The target is a DUF433 domain-containing protein.

Target sequence: MKVLHKTKHPYIVKVEGVCGGKPVVSGTRIPVWIIAGWLKQGYAPEQIKNEIYPTLSLAEIYHALSFYYENQEEIEQDIRYNNPSEEELARRARRWKKLSSLRSIDHEKGLP

Starting nanobody, numbered sequentially along its chain: DVQLVESGGGLVQAGGSLRLSCAASGFTSGLYIMYWGRQAPGKGREWVSGITPDGIGTAYASSVKGRFTISRDNAKNTLYLQMNNLKPEDTALYYCAREKEPDSDEYYWGQGTQVTVSS

Structure prediction before any mutation:
């Protein structure tokens, strides 16, 4: 059973095992940082609903953006993490050398 | 449920080319950094390439740089690896991957697609 953590925003929750526990729209796997990212690319909230996430309500989108503005430093860090430079992406890949000492993928499960 | 299904592997002569595909389901792959890895017989898991959500940022292991090209089609929820000038040492099980969580050593992995390069 996944642990759900409410925030001060009724539609924004943190769920253990969902998007790294990052703030998401309740009942979805859509993180706030994605919605904020679209806004920063020039999409209005109505465009985000109509063109990107038609299953979200405008209320949910505006609550996500409200959360973003109250938590900009946190959300901006998430945006940056998911848009690394080529150098940073290669640096992260060095973790795979450590993974070469881990168990091989189990064919019965396919995932860890 | 997160699922990753690789395809496009096969037997190819040295110097040849293959294009691998990774069909993602249970999540929107365009929201994530995606990776290709490989595992040769008797060896550990090796990173091959990575690509940012927007498809612009890429990185490659030195052993494949200049020969392999990672790309993605976010509309199809699919990741690609174009492999050119293949060598026998590229023989491996190739799989795509996504971090389960940011900065985690845990990944979702596909079952892989076999690439065998004969001389």
């Amino acid at each position: 059973m996944k642990v759900l953590h409410k925030t001060k925003h009724p539609y924004i929750v943190k769920v253990e095992g969902v998007c790294g526990g990052k703030p998401v729209v309740s009942g979805t796997r859509i993180p706030v940082w994605i919605i904020a990212g679209w806004l920063k690319q020039g999409y209005a909230p109505e465009q985000i609903k109509n063109e990107i996430y038609p299953t979200l309500s405008l209320a949910e989108i505006y609550h996500a953006l409200s959360f973003y503005y109250e938590n900009q430093e946190e959300i901006e860090q998430d945006i940056r993490y998911n848009n690394p430079s080529e150098e940073e992406l290669a640096r992260r890949a060095r973790r795979w050398k450590k993974l070469s000492s881990l168990r091989s993928i189990d064919h019965e499960k396919g995932l860890p | 449920d997160v699922q990753l299904v690789e395809s496009g592997g096969g037997l190819v002569q040295a110097g040849g080319s293959l294009r691998l595909s990774c069909a993602a389901s249970g999540f929107t792959s365009g929201l994530y950094i995606m990776y290709w890895g490989r595992q040769a017989p008797g060896k550990g898991r090796e990173w091959v390439s990575g690509i940012t959500p927007d498809g612009i940022g890429t990185a490659y292991a030195s052993s494949v740089k200049g020969r392999f090209t990672i790309s993605r089609d976010n509309a199809k929820n699919t990741l690609y690896l174009q492999m050119n000038n293949l060598k026998p040492e590229d023989t491996a099980l190739y799989y795509c991957a996504r971090e389960k969580e940011p900065d985690s050593d845990e990944y979702y992995w596909g079952q892989g697609t076999q690439v065998t390069v004969s001389s």

All structures and binding effects described here are computed predictions, not measurements.

## Design 1: Positions 50, 104 and 108

Q: What does Gly50Gln+Ser104Asp+Tyr108Thr do to affinity for the target?

A: It reduces predicted affinity. The mutations add an amide side chain in CDR2, and in CDR3 they add a negative charge and remove an aromatic ring. Neither this design nor the starting nanobody can be placed reliably on the target, so contacts cannot explain the drop. The starting nanobody remains the parent, the best design so far and the base for the next.

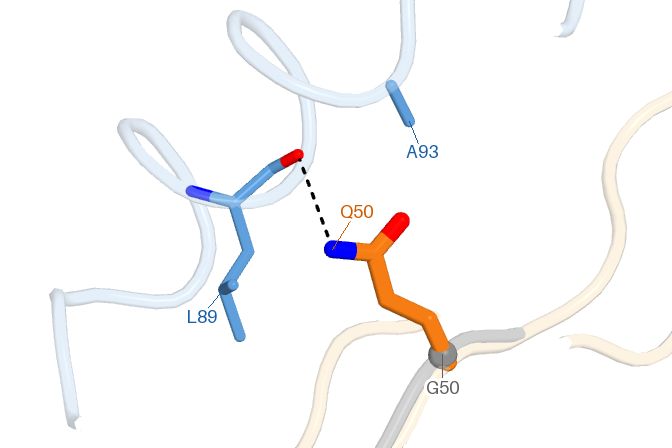
Gly50Gln near target Leu89 and Ala93, with the parent laid onto the new pose, the old residue gray, the new one orange and target residues blue. The close-ups each come from a single predicted structure, whose polar contacts are dashed; the text counts only contacts that most of the models share.

## Design 2: Position 100

Q: How would Lys100Thr change the binder's engagement with the target?

A: It leaves modelled engagement about unchanged. A long, positive CDR3 side chain becomes short and neutral, but the binding position remains uncertain. The parent stays.

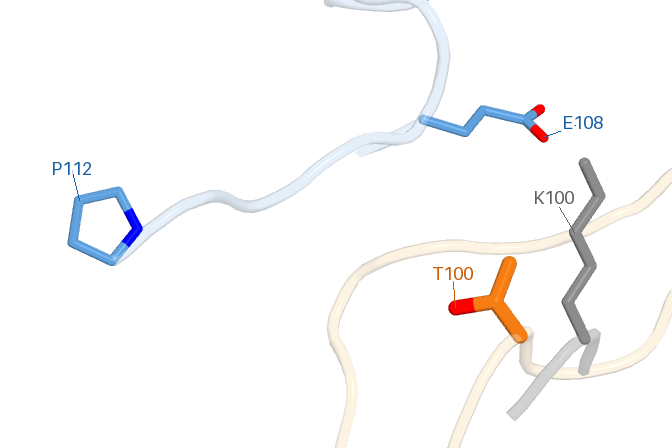
Lys100Thr with target Glu108 and Pro112.

## Design 3: Positions 31, 58 and 59

Q: Does Leu31Met+Thr58Phe+Ala59Leu make this binder stickier to the target?

A: No, it is predicted to be less sticky. Position 31 in CDR1 stays hydrophobic, while CDR2 gains nonpolar bulk. With no dependable pose before or after, the cause is unclear. The mutations are dropped.

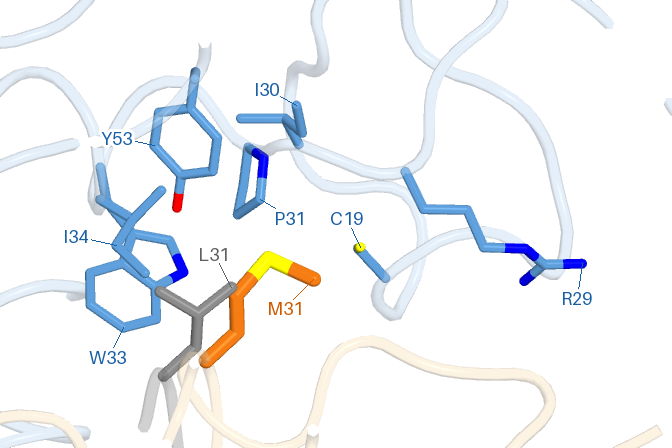
Leu31Met with target Pro31, Trp33, Ile34 and Tyr53.

## Design 4: Position 105

Q: What does Asp105Ser do to affinity?

A: It leaves computed affinity about where it was. Serine removes a negative charge from CDR3 while keeping the position small and polar. The binder still has no well-defined seat on the target, and the parent is unchanged.

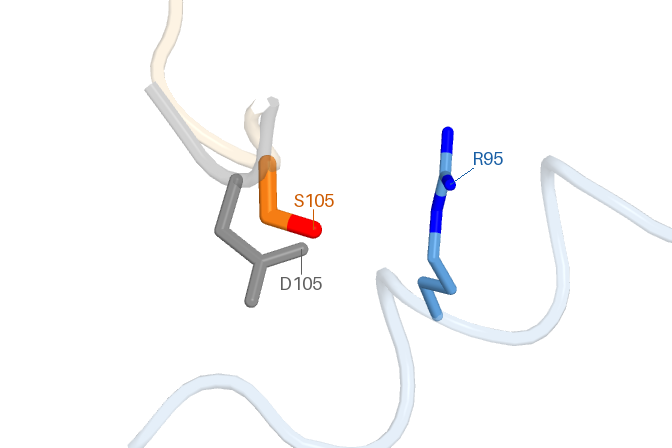
Asp105Ser near target Arg95, with the parent laid onto the new pose.

## Design 5: Positions 56 and 106

Q: How would Ile56Leu+Glu106Lys change engagement?

A: It strengthens predicted engagement, and the binder now takes a pose clear enough to interpret. Leu56 in CDR2 only grazes target Gln41, and Lys106 in CDR3 has no consistent partner, so direct contacts do not explain the gain. The altered branching or the charge reversal may act indirectly, but their effects cannot be separated. This design becomes the parent.

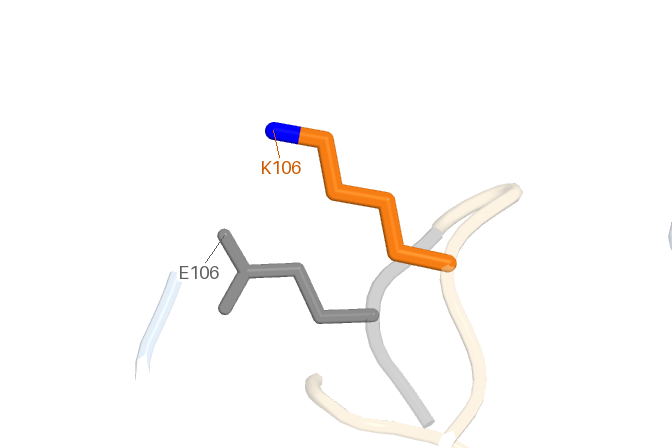
Glu106Lys, with no target residue close enough to draw.

## Design 6: Position 102

Q: Does Pro102Ile make the binder stickier?

A: No, the prediction is less sticky. In the parent, Pro102 of CDR3 rests against target Tyr81, and with isoleucine the pose becomes uncertain. Proline both restrains a loop and sits well against aromatic rings, so hydrophobicity alone is probably no substitute. Proline stays.

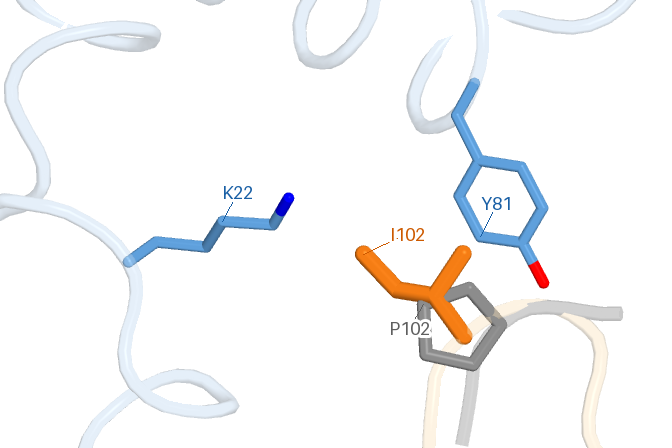
Pro102Ile with target Lys22 and Tyr81.

## Design 7: Position 107

Q: What does Tyr107Ile do to affinity?

A: It leaves predicted affinity about the same. Tyr107 in CDR3 lies against target Trp96. Isoleucine keeps that contact and also reaches target Leu99, but binder Asp105 loses its salt bridge to target Arg95. This hydrophobic patch seems to accept either an aromatic or an aliphatic partner. The parent keeps tyrosine.

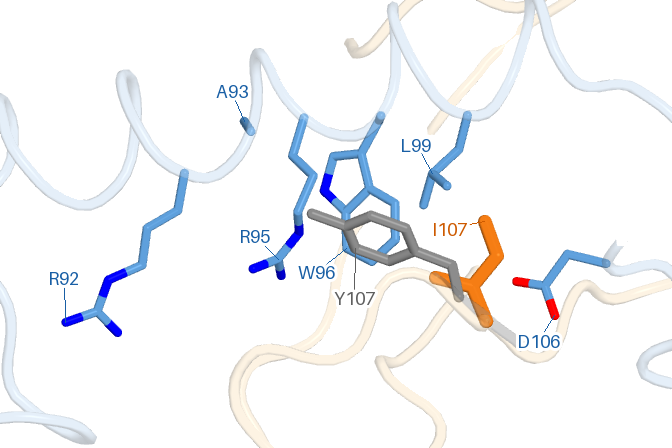
Tyr107Ile with target Arg95, Trp96 and Leu99.

## Design 8: Positions 33, 58 and 108

Q: How would Ile33Pro+Thr58Leu+Tyr108Leu change engagement?

A: It weakens modelled engagement, and the pose is no longer reliable. In the parent, Ile33 of CDR1 nestles against target Pro84 and Leu89. Binder Thr58 merely brushes target Glu86 and Leu89, as binder Tyr108 does target Glu108. Proline is a plausible culprit, since it replaces a packed side chain and constrains the backbone, but it is not tested alone. None of the mutations is kept.

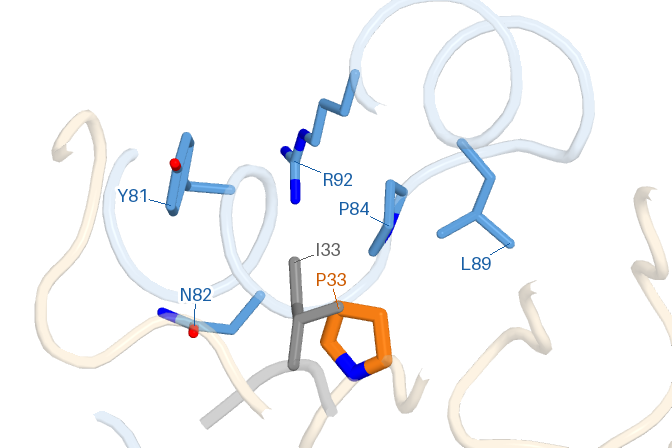
Ile33Pro with target Asn82, Pro84 and Leu89.

## Design 9: Positions 102 and 103

Q: Does Pro102Leu+Asp103Leu make the binder stickier?

A: No, it is expected to be less sticky. Both original CDR3 residues meet target Tyr81, Pro102 through packing and Asp103 through a backbone hydrogen bond. Asp103 also forms a salt bridge with target Arg95, which leucine cannot do. The design has no settled pose and is set aside. This fits the earlier loss on replacing Pro102, though either mutation could contribute.

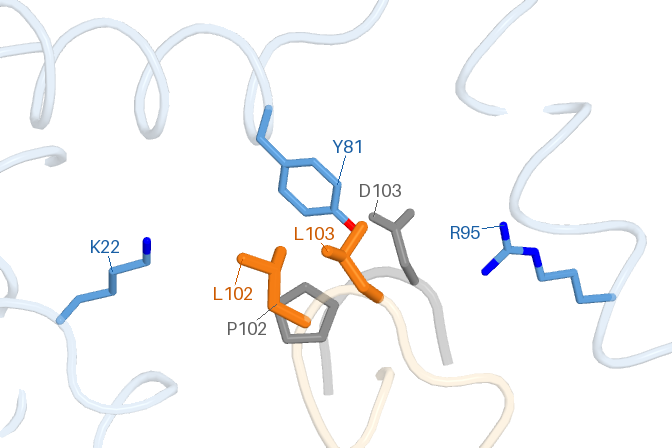
Pro102Leu+Asp103Leu laid onto the parent's pose, with target Lys22, Tyr81 and Arg95.

## Design 10: Positions 103 and 104

Q: What does Asp103Ser+Ser104Glu do to affinity?

A: It makes little difference to computed affinity. Ser103 gives up the hydrogen bond to target Tyr81 and the salt bridge to target Arg95, and only skims those residues. Binder position 104 goes from a faint touch on Arg95 to no lasting contact. The bridge appears dispensable here, perhaps because glutamate preserves the loop's negative charge. The parent stays.

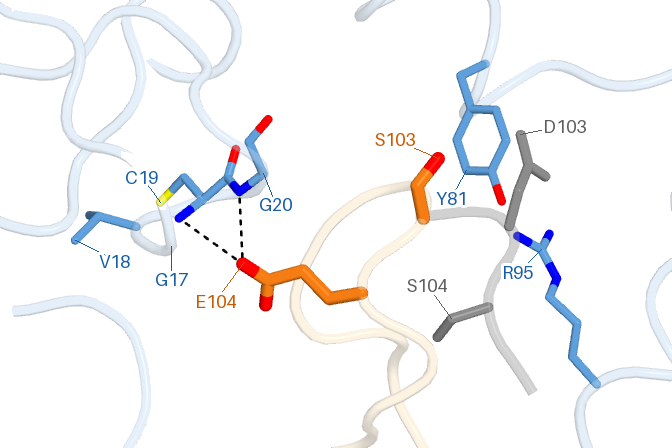
Asp103Ser+Ser104Glu with target Cys19, Tyr81 and Arg95.

## Design 11: Positions 31, 58 and 100

Q: How would Leu31Asp+Thr58Lys+Lys100Thr change engagement?

A: It greatly strengthens predicted engagement, and the pose shifts. In the parent, Leu31 of CDR1 leans on target Pro31 and Ile34. Asp31 sits against target Ile34 and Trp38, hydrogen-bonds to target Trp38 and Tyr53, and makes a backbone hydrogen bond to target Asn82. A carboxylate can accept hydrogen bonds from tryptophan and tyrosine, which may be why it suits this site.

In CDR2, the light contacts of Thr58 give way to a backbone hydrogen bond between Lys58 and target Glu86. Binder position 100 has no regular partner before or after. Elsewhere, binder Tyr32 settles onto target Trp33 and Ile34, and binder Ala59 trades target Glu86 for Ala90. Binder Pro53 leaves target Asn82, and binder Lys65 loses its salt bridge to target Glu86.

Asp31 offers the most visible explanation, but the credit belongs to the set. This design becomes the parent.

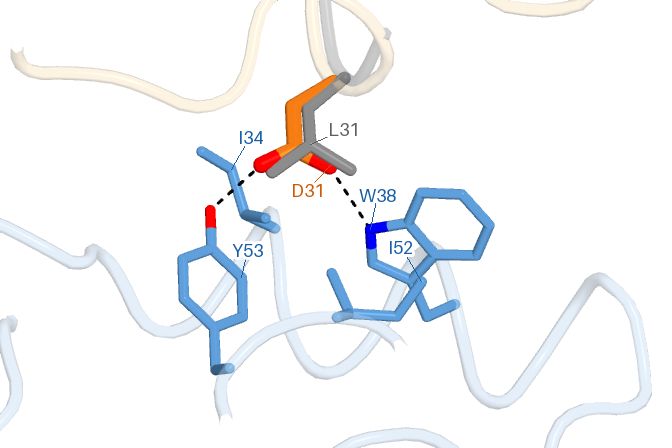
Leu31Asp near target Ile34, Trp38 and Tyr53, with the previous parent laid onto the new pose.

## Design 12: Positions 28 and 103

Q: Does Thr28Ser+Asp103Asn make the binder stickier?

A: No, it is predicted to be far less sticky. Position 28 in CDR1 loses a glancing contact with target Tyr53. Asn103 stays against target Tyr81 and hydrogen-bonds to it, but the salt bridge to target Arg95 is gone.

The pose also moves. Binder Thr52 and Pro53 gain contact with target Asn83 and Asn82, respectively, while binder Asp31 loses its backbone bond to Asn82 and binder Tyr32 leaves target Trp33 and Ile34. Unlike in Design 10, no new acid replaces the lost charge, which may matter, although the parent and the accompanying mutation also differ. Both mutations are dropped.

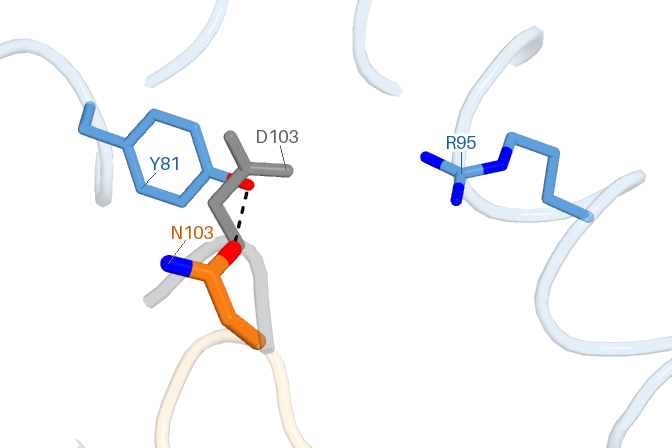
Asp103Asn with target Tyr81 and Arg95.

## Design 13: Positions 31, 32 and 59

Q: What does Asp31Glu+Tyr32Phe+Ala59Trp do to affinity?

A: It sharply reduces predicted affinity and leaves no trustworthy pose. Glutamate lengthens the acid that bonds to target Trp38 and Tyr53. Phenylalanine removes the hydroxyl from the ring lying on target Trp33 and Ile34. Tryptophan adds bulk where alanine fits against target Leu89 and Ala90. Any of these could spoil a close fit, and the parent is retained.

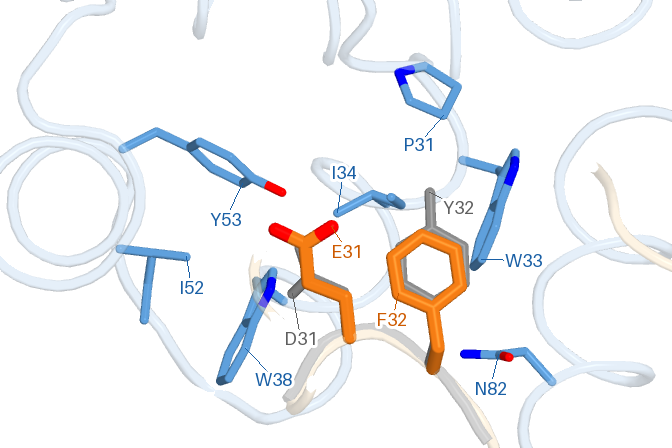
Asp31Glu+Tyr32Phe laid onto the parent's pose, with target Trp33, Ile34, Trp38 and Tyr53.

## Design 14: Positions 32 and 58

Q: How would Tyr32Leu+Lys58Asn change engagement?

A: It greatly weakens modelled engagement, and the binder's placement becomes uncertain. The parent's Tyr32 lies against target Trp33 and Ile34, and its Lys58 makes a backbone hydrogen bond to target Glu86. A backbone bond need not depend on the side chain, so the lost aromatic ring seems the likelier cause, though this is unproven. Neither mutation is kept.

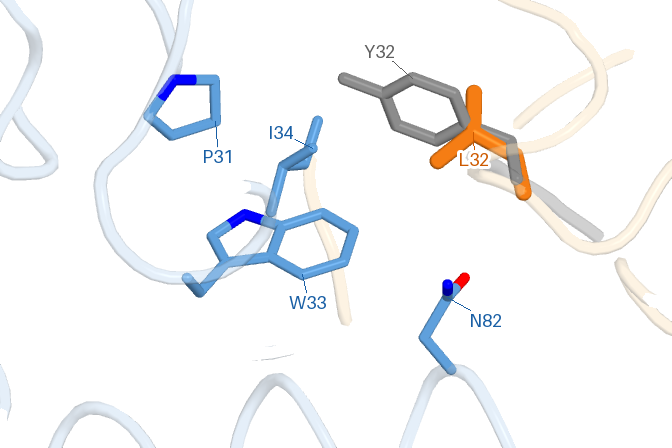
Tyr32Leu laid onto the parent's pose, with target Pro31, Trp33, Ile34 and Asn82.

## Design 15: Position 34

Q: Does Met34Leu make the binder stickier?

A: Yes, it is predicted to be stickier. Neither residue at this CDR1 position holds a contact with the target, so the interface offers no direct explanation. This side chain usually points into a nanobody's core, where the less flexible leucine might steady the neighboring residues that do touch the target. This design becomes the parent.

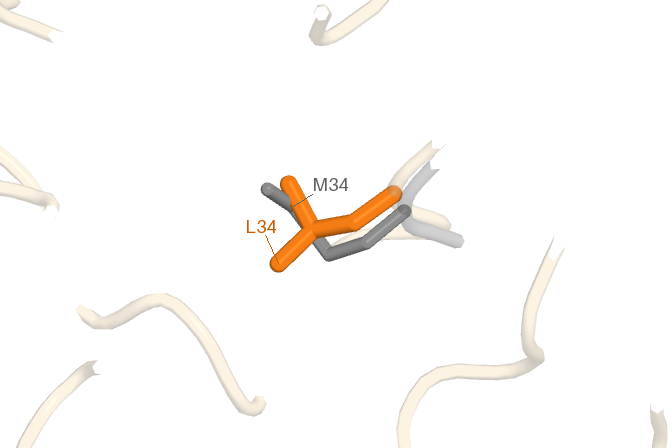
Met34Leu, with no target residue near enough to show.

## Design 16: Positions 33 and 35

Q: What does Ile33Glu+Tyr35Lys do to affinity?

A: It reduces computed affinity by a large margin, and no clear pose remains. In the parent's CDR1, Ile33 rests on target Asn82 and Pro84, and Tyr35 on target Leu89 and Trp96. Burying charged groups against this largely nonpolar surface is probably costly, because they must shed water. The parent stays.

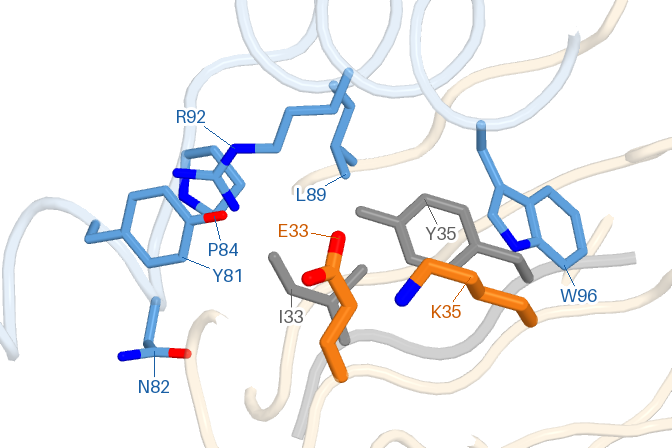
Ile33Glu+Tyr35Lys with target Asn82, Pro84, Leu89 and Trp96.

## Design 17: Positions 31, 33 and 58

Q: How would Asp31Phe+Ile33Gln+Lys58Met change engagement?

A: It severely weakens predicted engagement, leaving the pose unresolved. Phenylalanine cannot reproduce aspartate's hydrogen bonds to target Trp38 and Tyr53. Glutamine puts a polar group where isoleucine meets target Asn82 and Pro84, and methionine removes a positive charge near target Glu86. Their separate shares are unknown, and all are discarded.

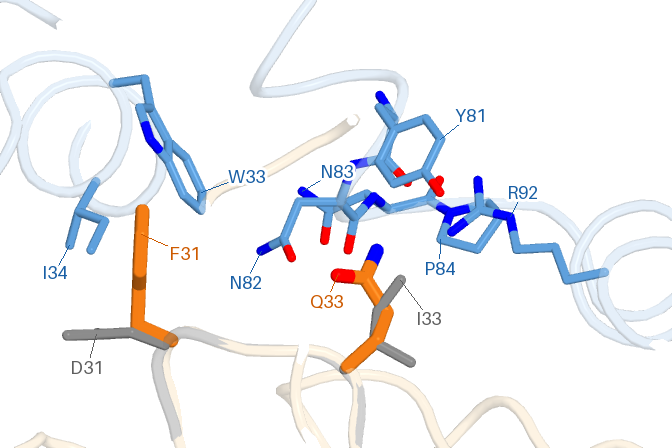
Asp31Phe+Ile33Gln laid onto the parent's pose, with target Trp33, Ile34, Asn82 and Pro84.

## Design 18: Position 57

Q: Does Gly57Asn make the binder stickier?

A: No, it is expected to be much less sticky. Gly57 in CDR2 lightly touches target Glu86 and Leu89, whereas asparagine hydrogen-bonds to the backbone of target Pro84 and presses on target Ser85. Binder Thr52 also meets target Asn83, and binder Lys65 regains its salt bridge to target Glu86.

However, binder Asp31 loses its backbone bond to target Asn82, and binder Tyr32 comes off target Trp33 and Ile34. The same losses appear in Design 12, suggesting that new CDR2 contacts do not repay a loosened CDR1. Glycine stays.

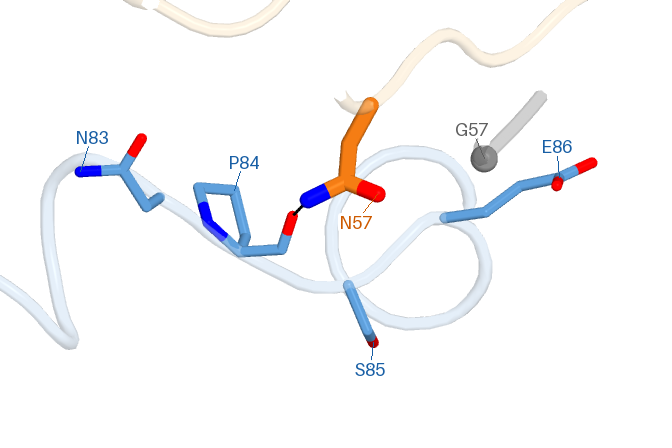
Gly57Asn with target Asn83, Pro84, Ser85 and Glu86.

## Design 19: Position 105

Q: What does Asp105Trp do to affinity?

A: It leaves predicted affinity roughly unchanged. This CDR3 position exchanges a salt bridge with target Arg95 for packing along target Arg95, Lys98 and Leu99. Binder Arg45, in the framework, also gains a hydrogen bond to target His107. The gains and the loss may cancel, and the mutation is not carried forward.

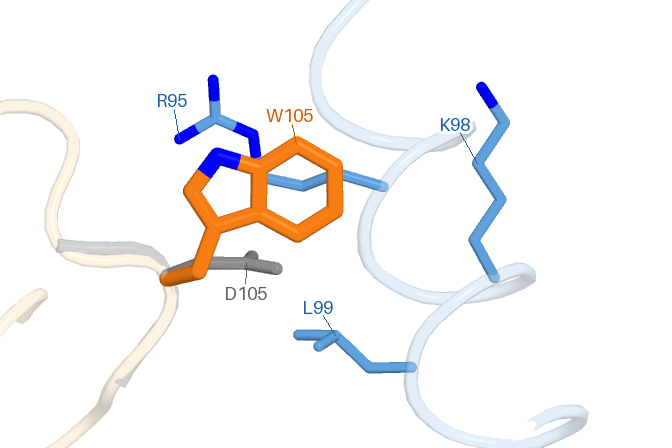
Asp105Trp with target Arg95, Lys98 and Leu99.

## What this target wants

The best design overall is Design 15, which carries Leu31Asp+Met34Leu+Ile56Leu+Thr58Lys+Lys100Thr+Glu106Lys. Its predicted binding is far better than the starting nanobody's, although confidence in its interface is only moderate.

Its sequence: DVQLVESGGGLVQAGGSLRLSCAASGFTSGDYILYWGRQAPGKGREWVSGITPDGLGKAYASSVKGRFTISRDNAKNTLYLQMNNLKPEDTALYYCARETEPDSDKYYWGQGTQVTVSS

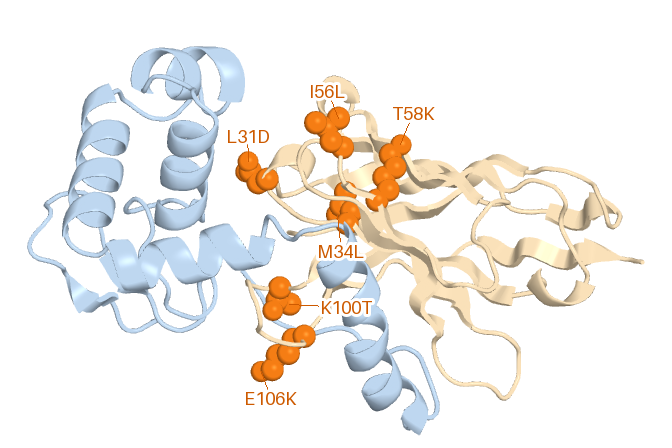
The whole final complex, with the target pale blue, the binder pale orange and the side chains that differ from the start as orange spheres.

In CDR1, the predictions favor a short acid at position 31 facing target Trp38 and Tyr53, and tyrosine at 32 against target Trp33 and Ile34. They also favor hydrophobic or aromatic side chains at binder positions 33 and 35, over target Pro84, Leu89 and Trp96. These preferences come from combined mutations, whereas the benefit of leucine at binder position 34 is seen on its own.

In CDR2, they favor glycine at 57, and are consistent with a backbone bond from 58 to target Glu86 and a small side chain at 59. In CDR3, they favor proline at 102 against target Tyr81 and, more tentatively, negative charge near target Arg95, supplied by binder Glu99, Asp103 and Asp105. Binder positions 105 and 107 tolerate some change. Target Trp96 is surrounded by binder Tyr35, Ala97 and Tyr107 and by the framework's Trp47, Tyr95 and Trp109, though the framework residues are untested.

The predictions argue against replacing binder Pro102, placing charges at both 33 and 35, or gaining CDR2 contacts at the expense of those made by binder Asp31 and Tyr32.